The target is a DUF3892 domain-containing protein from Pedobacter.

Target sequence: MAFEVQIMCVNKTTKPDPHKRISSIGGEHKGKKWHISVETAIRGIEAGHWEFYTLVNDQKRYVEIAVSTQGNKYLATSDSADTLDLIGLENCTVHD

Starting nanobody, numbered sequentially along the chain: EVQLVESGGGLVQAGGSLRLSCVASGITSRNFSMAWYRQPPGNERDWVATILDILPRYADSVKGRFTVSRDNAKNTLYLQMNSLEPEDTATYYCWDLDNNIWGQGTLVTVSS

Backbone model:
Amino acid sequence: MAFEVQIMCVNKTTKPDPHKRISSIGGEHKGKKWHISVETAIRGIEAGHWEFYTLVNDQKRYVEIAVSTQGNKYLATSDSADTLDLIGLENCTVHD
Amino acid sequence: EVQLVESGGGLVQAGGSLRLSCVASGITSRNFSMAWYRQPPGNERDWVATILDILPRYADSVKGRFTVSRDNAKNTLYLQMNSLEPEDTATYYCWDLDNNIWGQGTLVTVSS
């Protein structure tokens, strides 16, 4: 089975373009907090190293790579408009 | 410039162990995600293991025998290889997914 990891948090930019709004993703997996940039996440998805999902109403929404009209890659869920499921997540609290 | 240098390869008999190192140098502020690949002689490069920040994942062929770990203070990724088999013979490469750079590889030869 693929390495499936839940995104539980995101960090955001102040950029007006919603496709550039998320800078990094994170979560907790088996009691361990993790956090990586969107660029790293995309690179790993493309290489087949991992898959991400969010939970919406207790159902998985898998994360896909989308391409904006300007050619920029970004993360989106398969079943929602653009990045709405991701933008609504809490900010990541990077460990201290 | 960022560079990755693998080391620790060598000749070992079946059943033996080796620990590979992948040292990052240059303007790498941190390495959250990295992977090990290997290329057997005359074959394509195969995935071995990945660490997503702190979450390791392994190819089925190496589960239970190989362990990835890292030392952030030294910017080093390790691959501990136990119970080595001749099929593990390959050049092992590390890939820094954060910076999208590859190392030059280190040769591991497992004799029967």

The structures and binding effects described here, however plausible, are predictions and not measurements.

Applied together to the starting binder, Ser33Ile, Leu52Phe, Asp53Ser and Asn99Arg yield a design predicted to bind more loosely. Ile33 in CDR1 packs on the target's Ile36 and Trp50, which serine only grazes. In CDR2, however, the new phenylalanine misses the target's Phe3, and Ser53 gives up aspartate's hydrogen bond to the backbone of target His35. Arg99 finds no steady partner. No single change can be blamed, and the starting design remains the baseline.

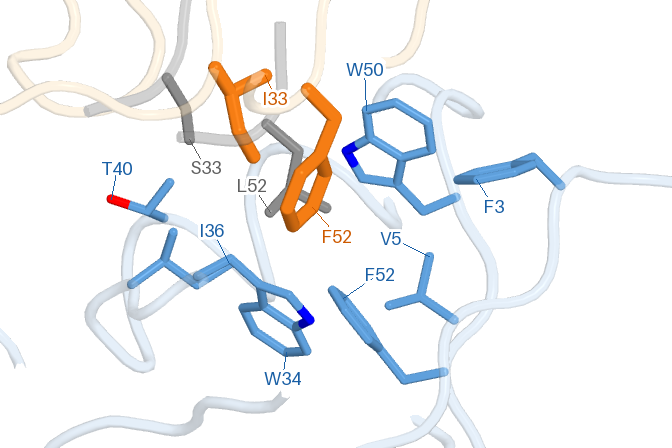
Leu52Phe and Ser33Ile near target Phe3, Trp34, Ile36 and Trp50, with old side chains gray, new ones orange and target residues blue. Here and below, any dashes link polar atoms that lie close in one sampled model; only those that persist from model to model count as bonds in the text.

For Leu52Phe alone, modelling gives impaired binding. Leucine sits in a hydrophobic patch formed by the target's Phe3, Trp34, Ile36, Trp50 and Phe52. The ring reaches target Val5 but loses target Phe52, while the binder's Thr50, Asp53 and Leu55 each lose an interaction. In this setting, the extra bulk may unsettle its neighbours.

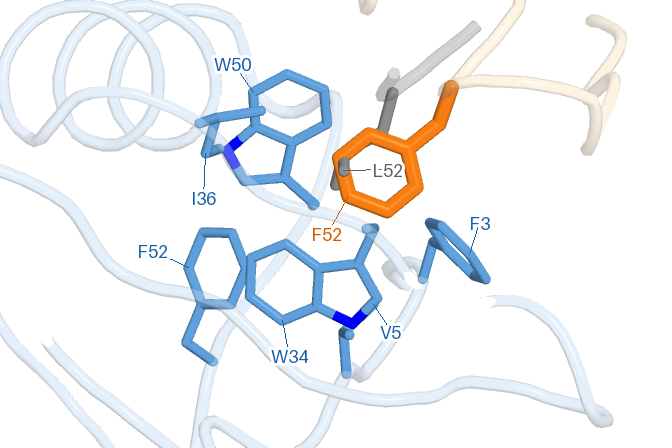
Leu52Phe among target Phe3, Val5, Trp34, Ile36, Trp50 and Phe52.

Against the baseline, Leu52Val computes as strongly negative for binding. Of the whole target patch, valine packs only on Trp50, and the binder's Asp53 loses its hydrogen bond. The side chain is probably too short to fill the space.

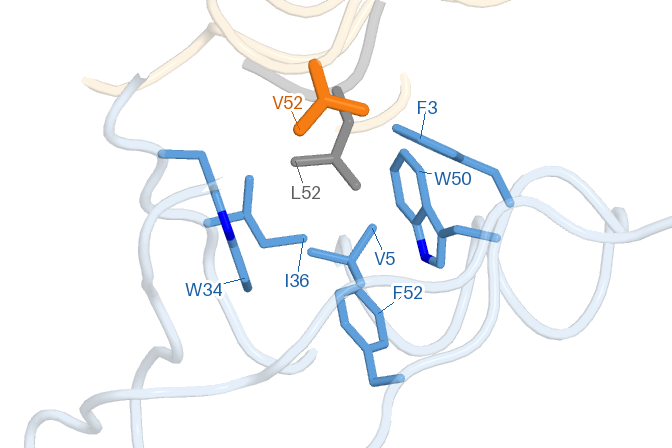
Leu52Val with target Phe3, Trp34, Ile36, Trp50 and Phe52.

The Leu52Ile variant is expected to lose affinity. Isoleucine keeps most of leucine's contacts but misses the target's Trp34. The two are the same size, so shape likely matters as well as hydrophobicity. Leu52 stays in the baseline.

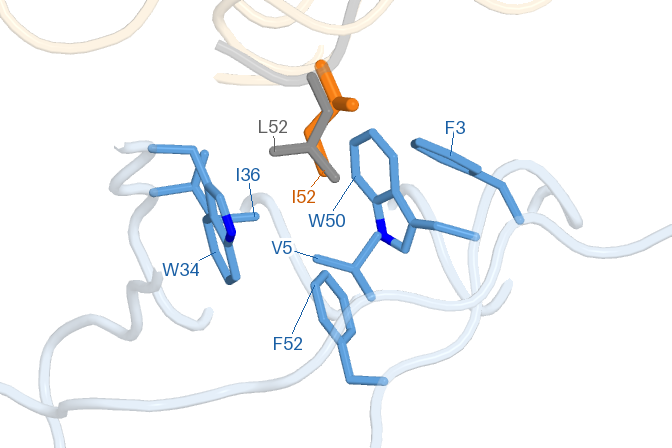
Leu52Ile beside target Phe3, Trp34, Ile36, Trp50 and Phe52.

The Asp98Glu variant seems, in the predictions, to bind about as strongly as the baseline. This CDR3 residue keeps its hydrogen bond to the target's Thr40 and adds others to Ser37 and, through its own backbone, Arg43. It also brings its negative charge close to target Glu39, which may cancel the gain. Asp98 stays.

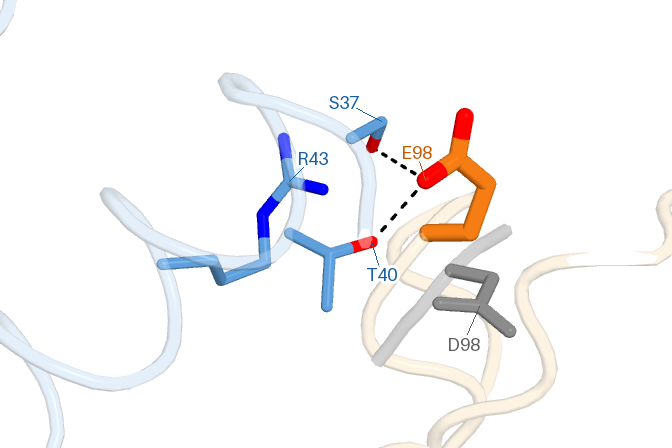
Asp98Glu with target Ser37, Thr40 and Arg43.

Pro56Thr appears to leave predicted affinity intact. Neither residue at this CDR2 position touches the target steadily, and contacts elsewhere are traded, with some gained and some lost. The change is not kept.

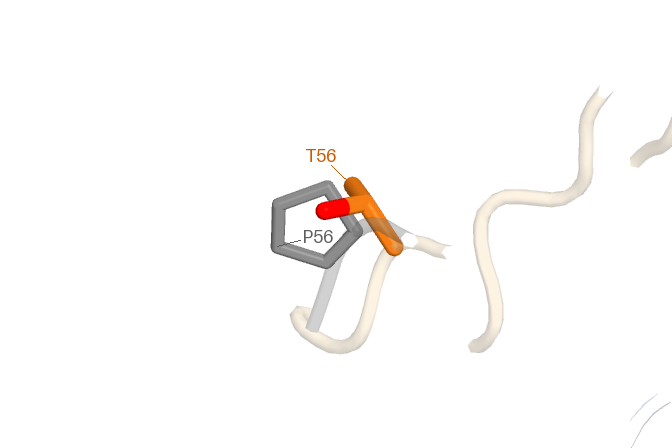
Pro56Thr, with no target residue close enough to draw.

Applying Asn100His to the baseline yields a looser binder in the model. Histidine keeps this CDR3 position's packing on the target's Arg43 and adds a hydrogen bond to it. However, the binder's Tyr37 and Thr50 lose their hydrogen bonds to target His49, so the local gain seems to come at a greater cost elsewhere.

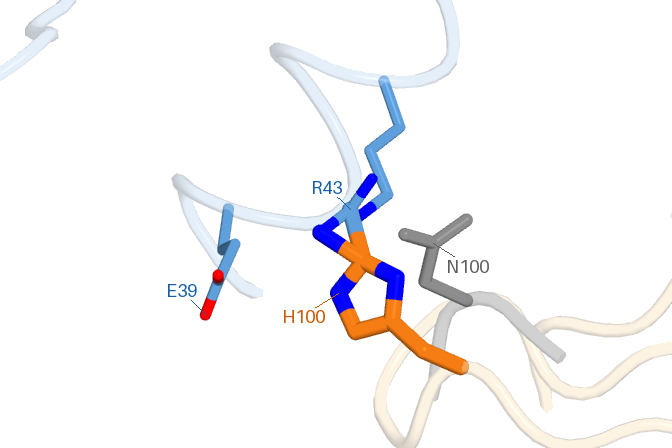
Asn100His near target Glu39 and Arg43.

Modelling of Ser33His gives improved binding. Where serine barely reaches the target, histidine packs on Ile36 and Thr40 and hydrogen-bonds to the backbone of His35. A ring with polar nitrogens plausibly suits a site offering both a nonpolar surface and an exposed strand backbone. This design becomes the baseline.

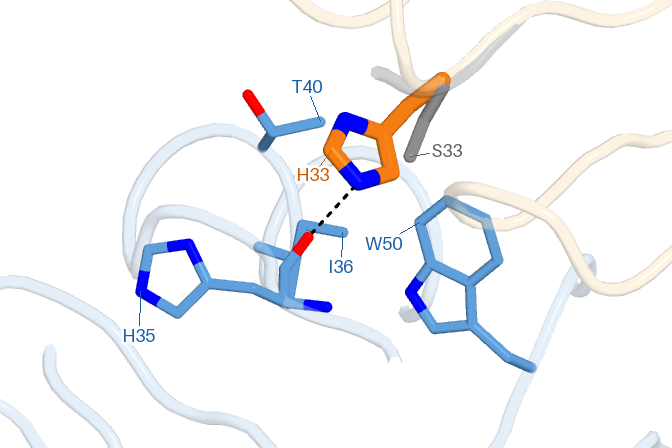
Ser33His with target His35, Ile36, Thr40 and Trp50.

Compared with that baseline, the computed effect of Asn100Tyr is strongly negative for binding. Tyrosine hydrogen-bonds to the target's Arg43 instead of packing on it, and the binder shifts position. Its His33 loses hold of target His35, Ile36 and Thr40. The large ring probably cannot be accommodated in the earlier pose.

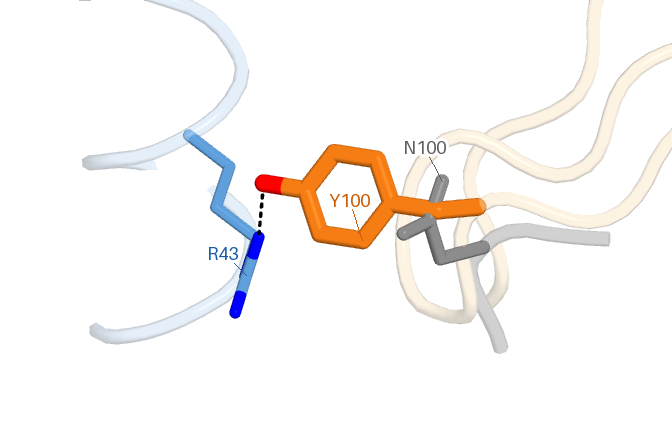
Asn100Tyr by target Arg43, with the old binder laid onto the new pose.

The variant combining Asn31Asp, Leu52Phe, Ile54Glu and Pro56Val is predicted to gain affinity. The binder's Phe52 keeps the contacts leucine makes in this baseline and adds the target's Val5 and Ile36. Glu54 packs on target Lys32 as isoleucine does, now with a complementary charge. Asp31 and Val56 only brush the target, and the binder's His33 loses its hydrogen bond. Leu52Phe does worse alone in the starting design, so its value may depend on its surroundings, but no one change can take the credit. All four enter the baseline.

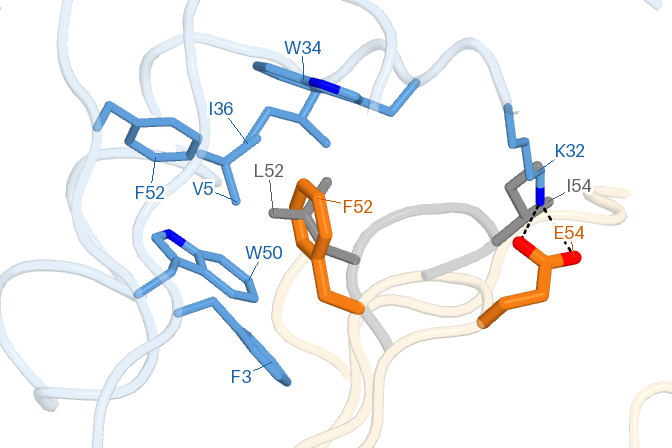
Leu52Phe and Ile54Glu with target Phe3, Val5, Lys32, Trp34, Ile36, Trp50 and Phe52.

It seems from the model that the Val56Thr variant binds about as well as the baseline. Both side chains just graze the target's Phe3, and the binder's Glu54 stops packing on target Lys32 at no evident cost. Val56 is retained.

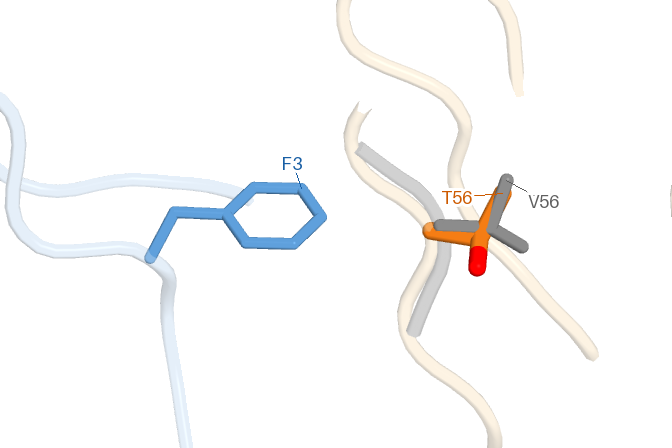
Val56Thr near target Phe3.

Together, Asp31Asn, Phe52Tyr, Leu55Phe and Asn100Phe appear to diminish predicted affinity sharply. No reliable pose emerges, so the new contacts cannot be read. In the baseline, the binder's Phe52 lies in the hydrophobic patch, Leu55 against target Phe3 and His29, and Asn100 against target Arg43. Enlarging all three may crowd the interface, though the cause is not isolated.

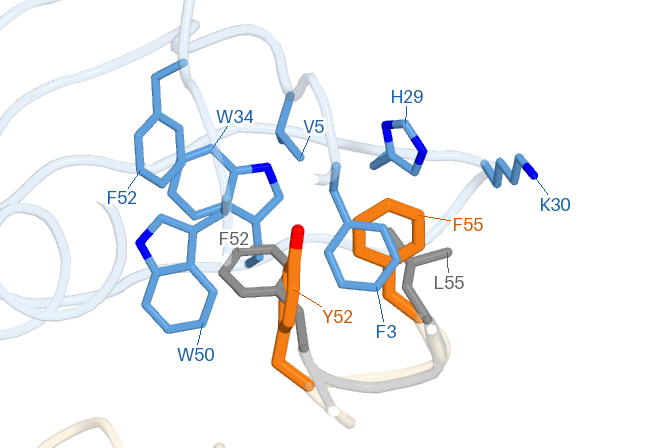
Phe52Tyr and Leu55Phe laid onto the earlier pose, near target Phe3, His29, Trp34 and Trp50.

Val56Ile, applied to the baseline, yields a design of equivalent predicted affinity. The longer side chain still only skims the target's Phe3, suggesting that this position contributes little directly. Val56 stays.

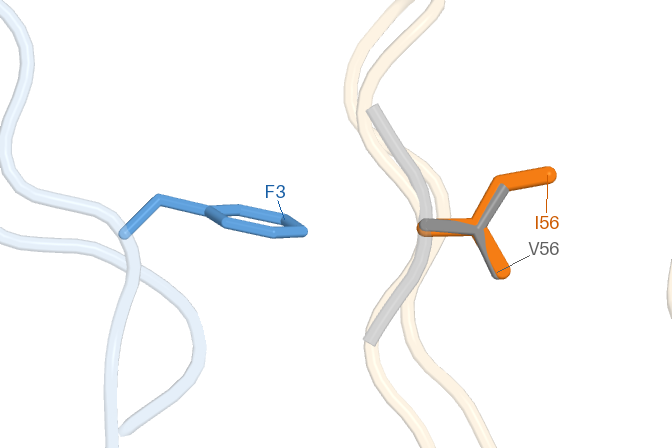
Val56Ile beside target Phe3.

For Trp95Leu, the model reports impaired binding. This CDR3 tryptophan packs on Arg43 and Ala47 of the target's helix, whereas leucine makes no lasting contact. The binder's Trp47, Thr50 and Phe52 also lose some packing, and new backbone hydrogen bonds from Asp98 apparently do not compensate.

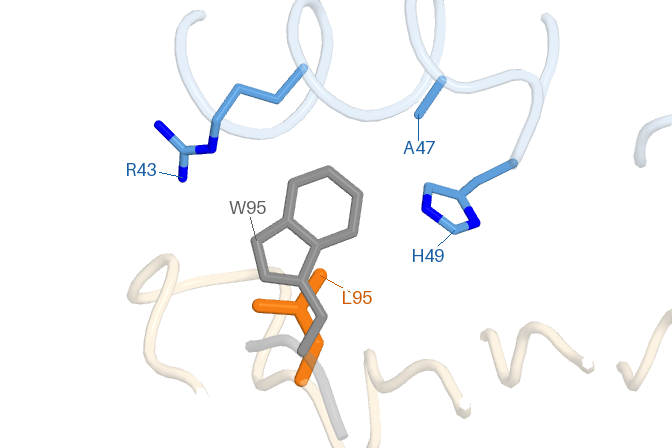
Trp95Leu with target Arg43, Ala47 and His49.

Relative to the baseline, the reversion His33Ser computes as strongly negative for binding. Histidine's packing on the target's Ile36 gives way to glancing contacts, and the binder's Arg57 and Leu97 lose some packing too. His33 has no hydrogen bond to the target in this baseline, so its ability to fill the space probably matters in itself.

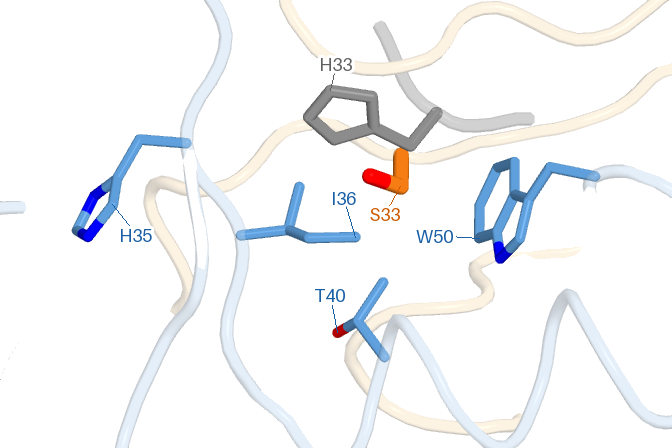
His33Ser near target His35, Ile36, Thr40 and Trp50.

The Arg57Gly variant is expected to gain affinity. In CDR2, arginine hydrogen-bonds to the backbone of the target's Met1 and packs on Met1, Ala2 and Phe3, which glycine hardly reaches. Yet the binder's Asp31 and His33 now both hydrogen-bond to target His35, and His33 packs on Thr40 again. Removing a long side chain beside the target's N-terminus may let the binder settle better against the strand. This design becomes the baseline.

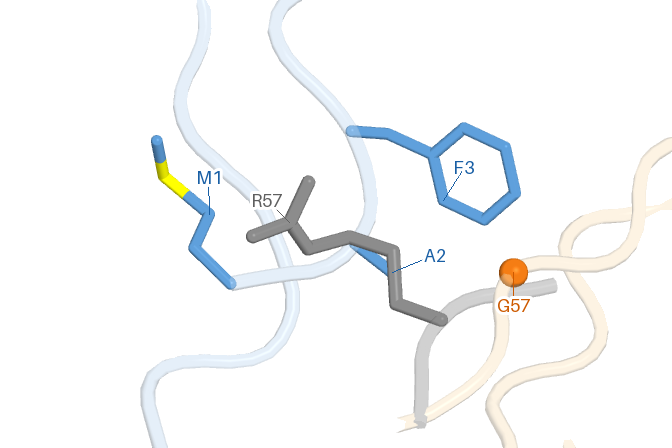
Arg57Gly with target Met1, Ala2 and Phe3.

By the prediction, the Asn100Leu variant seems to bind less strongly than the baseline. Leucine still packs on the target's Arg43, but the binder's Trp95 no longer does. Together with the histidine and tyrosine designs, this suggests that replacing the compact asparagine disturbs other contacts.

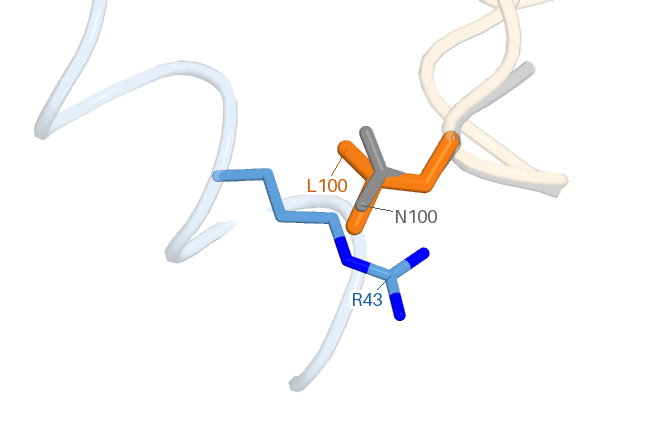
Asn100Leu against target Arg43.

Arg30Asn seems to leave computed affinity unchanged. Neither side chain at this CDR1 position contacts the target steadily, so there is probably little to gain or lose. Arg30 is kept.

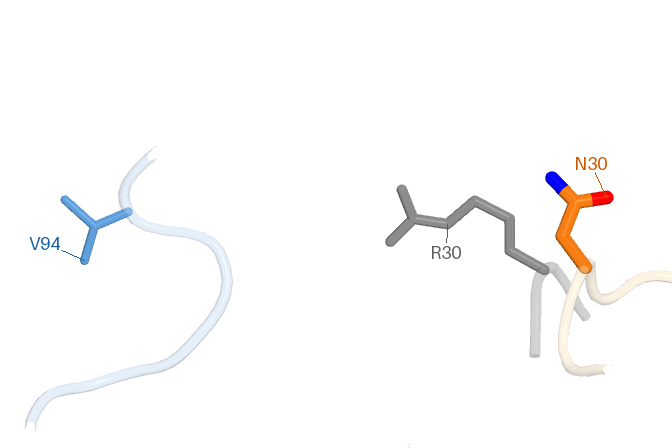
Arg30Asn near target Val94.

Applied to the baseline, Trp95Phe yields a much looser binder in the model. The smaller ring loses the target's Arg43 and Ala47, and the hydrogen bonds from the binder's Asp31 and His33 to target His35 disappear. As with leucine, the side chain appears to lack tryptophan's reach, and being aromatic is not enough.

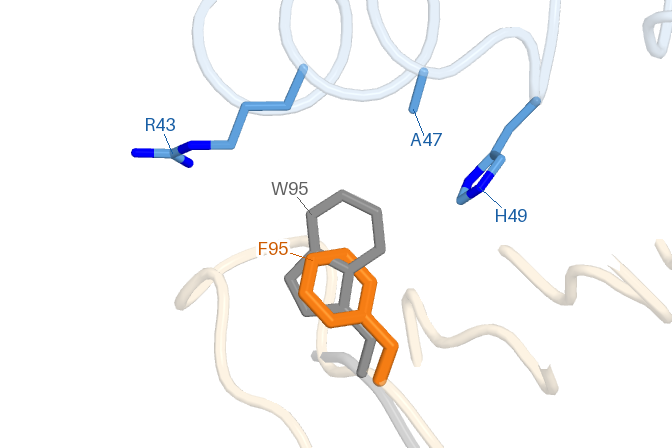
Trp95Phe with target Arg43, Ala47 and His49.

The best design overall carries Asn31Asp, Ser33His, Leu52Phe, Ile54Glu, Pro56Val and Arg57Gly. Its interface is modelled with confidence, and it is predicted to bind far better than the starting nanobody.

Final sequence: EVQLVESGGGLVQAGGSLRLSCVASGITSRDFHMAWYRQPPGNERDWVATIFDELVGYADSVKGRFTVSRDNAKNTLYLQMNSLEPEDTATYYCWDLDNNIWGQGTLVTVSS

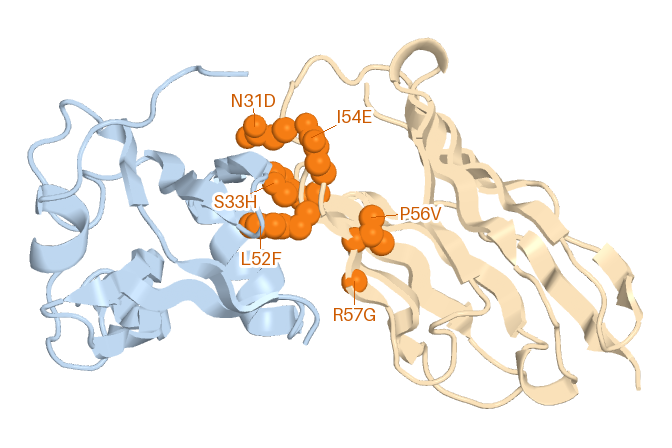
The final complex, with the target pale blue, the binder pale orange and side chains that differ from the start as orange spheres.

The predictions favor a binder that fills the target's hydrophobic patch around Phe3, Trp34, Ile36 and Trp50 from position 52. Leucine does best there in the starting design, while phenylalanine serves in the final one alongside other changes. They also favor histidine at binder position 33 against target Ile36, tryptophan at 95 against the helix, asparagine at 100 beside target Arg43, and glycine over arginine at 57.

Polar contacts surround this core in the final model. The binder's Asp31, His33 and Asp53 hydrogen-bond to target His35, its framework Tyr37 and CDR2 Thr50 to His49, and its Asp98 to Thr40. Binder Glu54 forms a salt bridge with target Lys32, though its contribution is never tested alone. Binder positions 30 and 56 tolerate the substitutions tried, and 98 accepts either acidic residue.

The predictions weigh against beta-branched residues at binder position 52, serine at 33, smaller side chains at 95, and rings or leucine at 100. A new hydrogen bond is not expected to help when it costs established contacts elsewhere.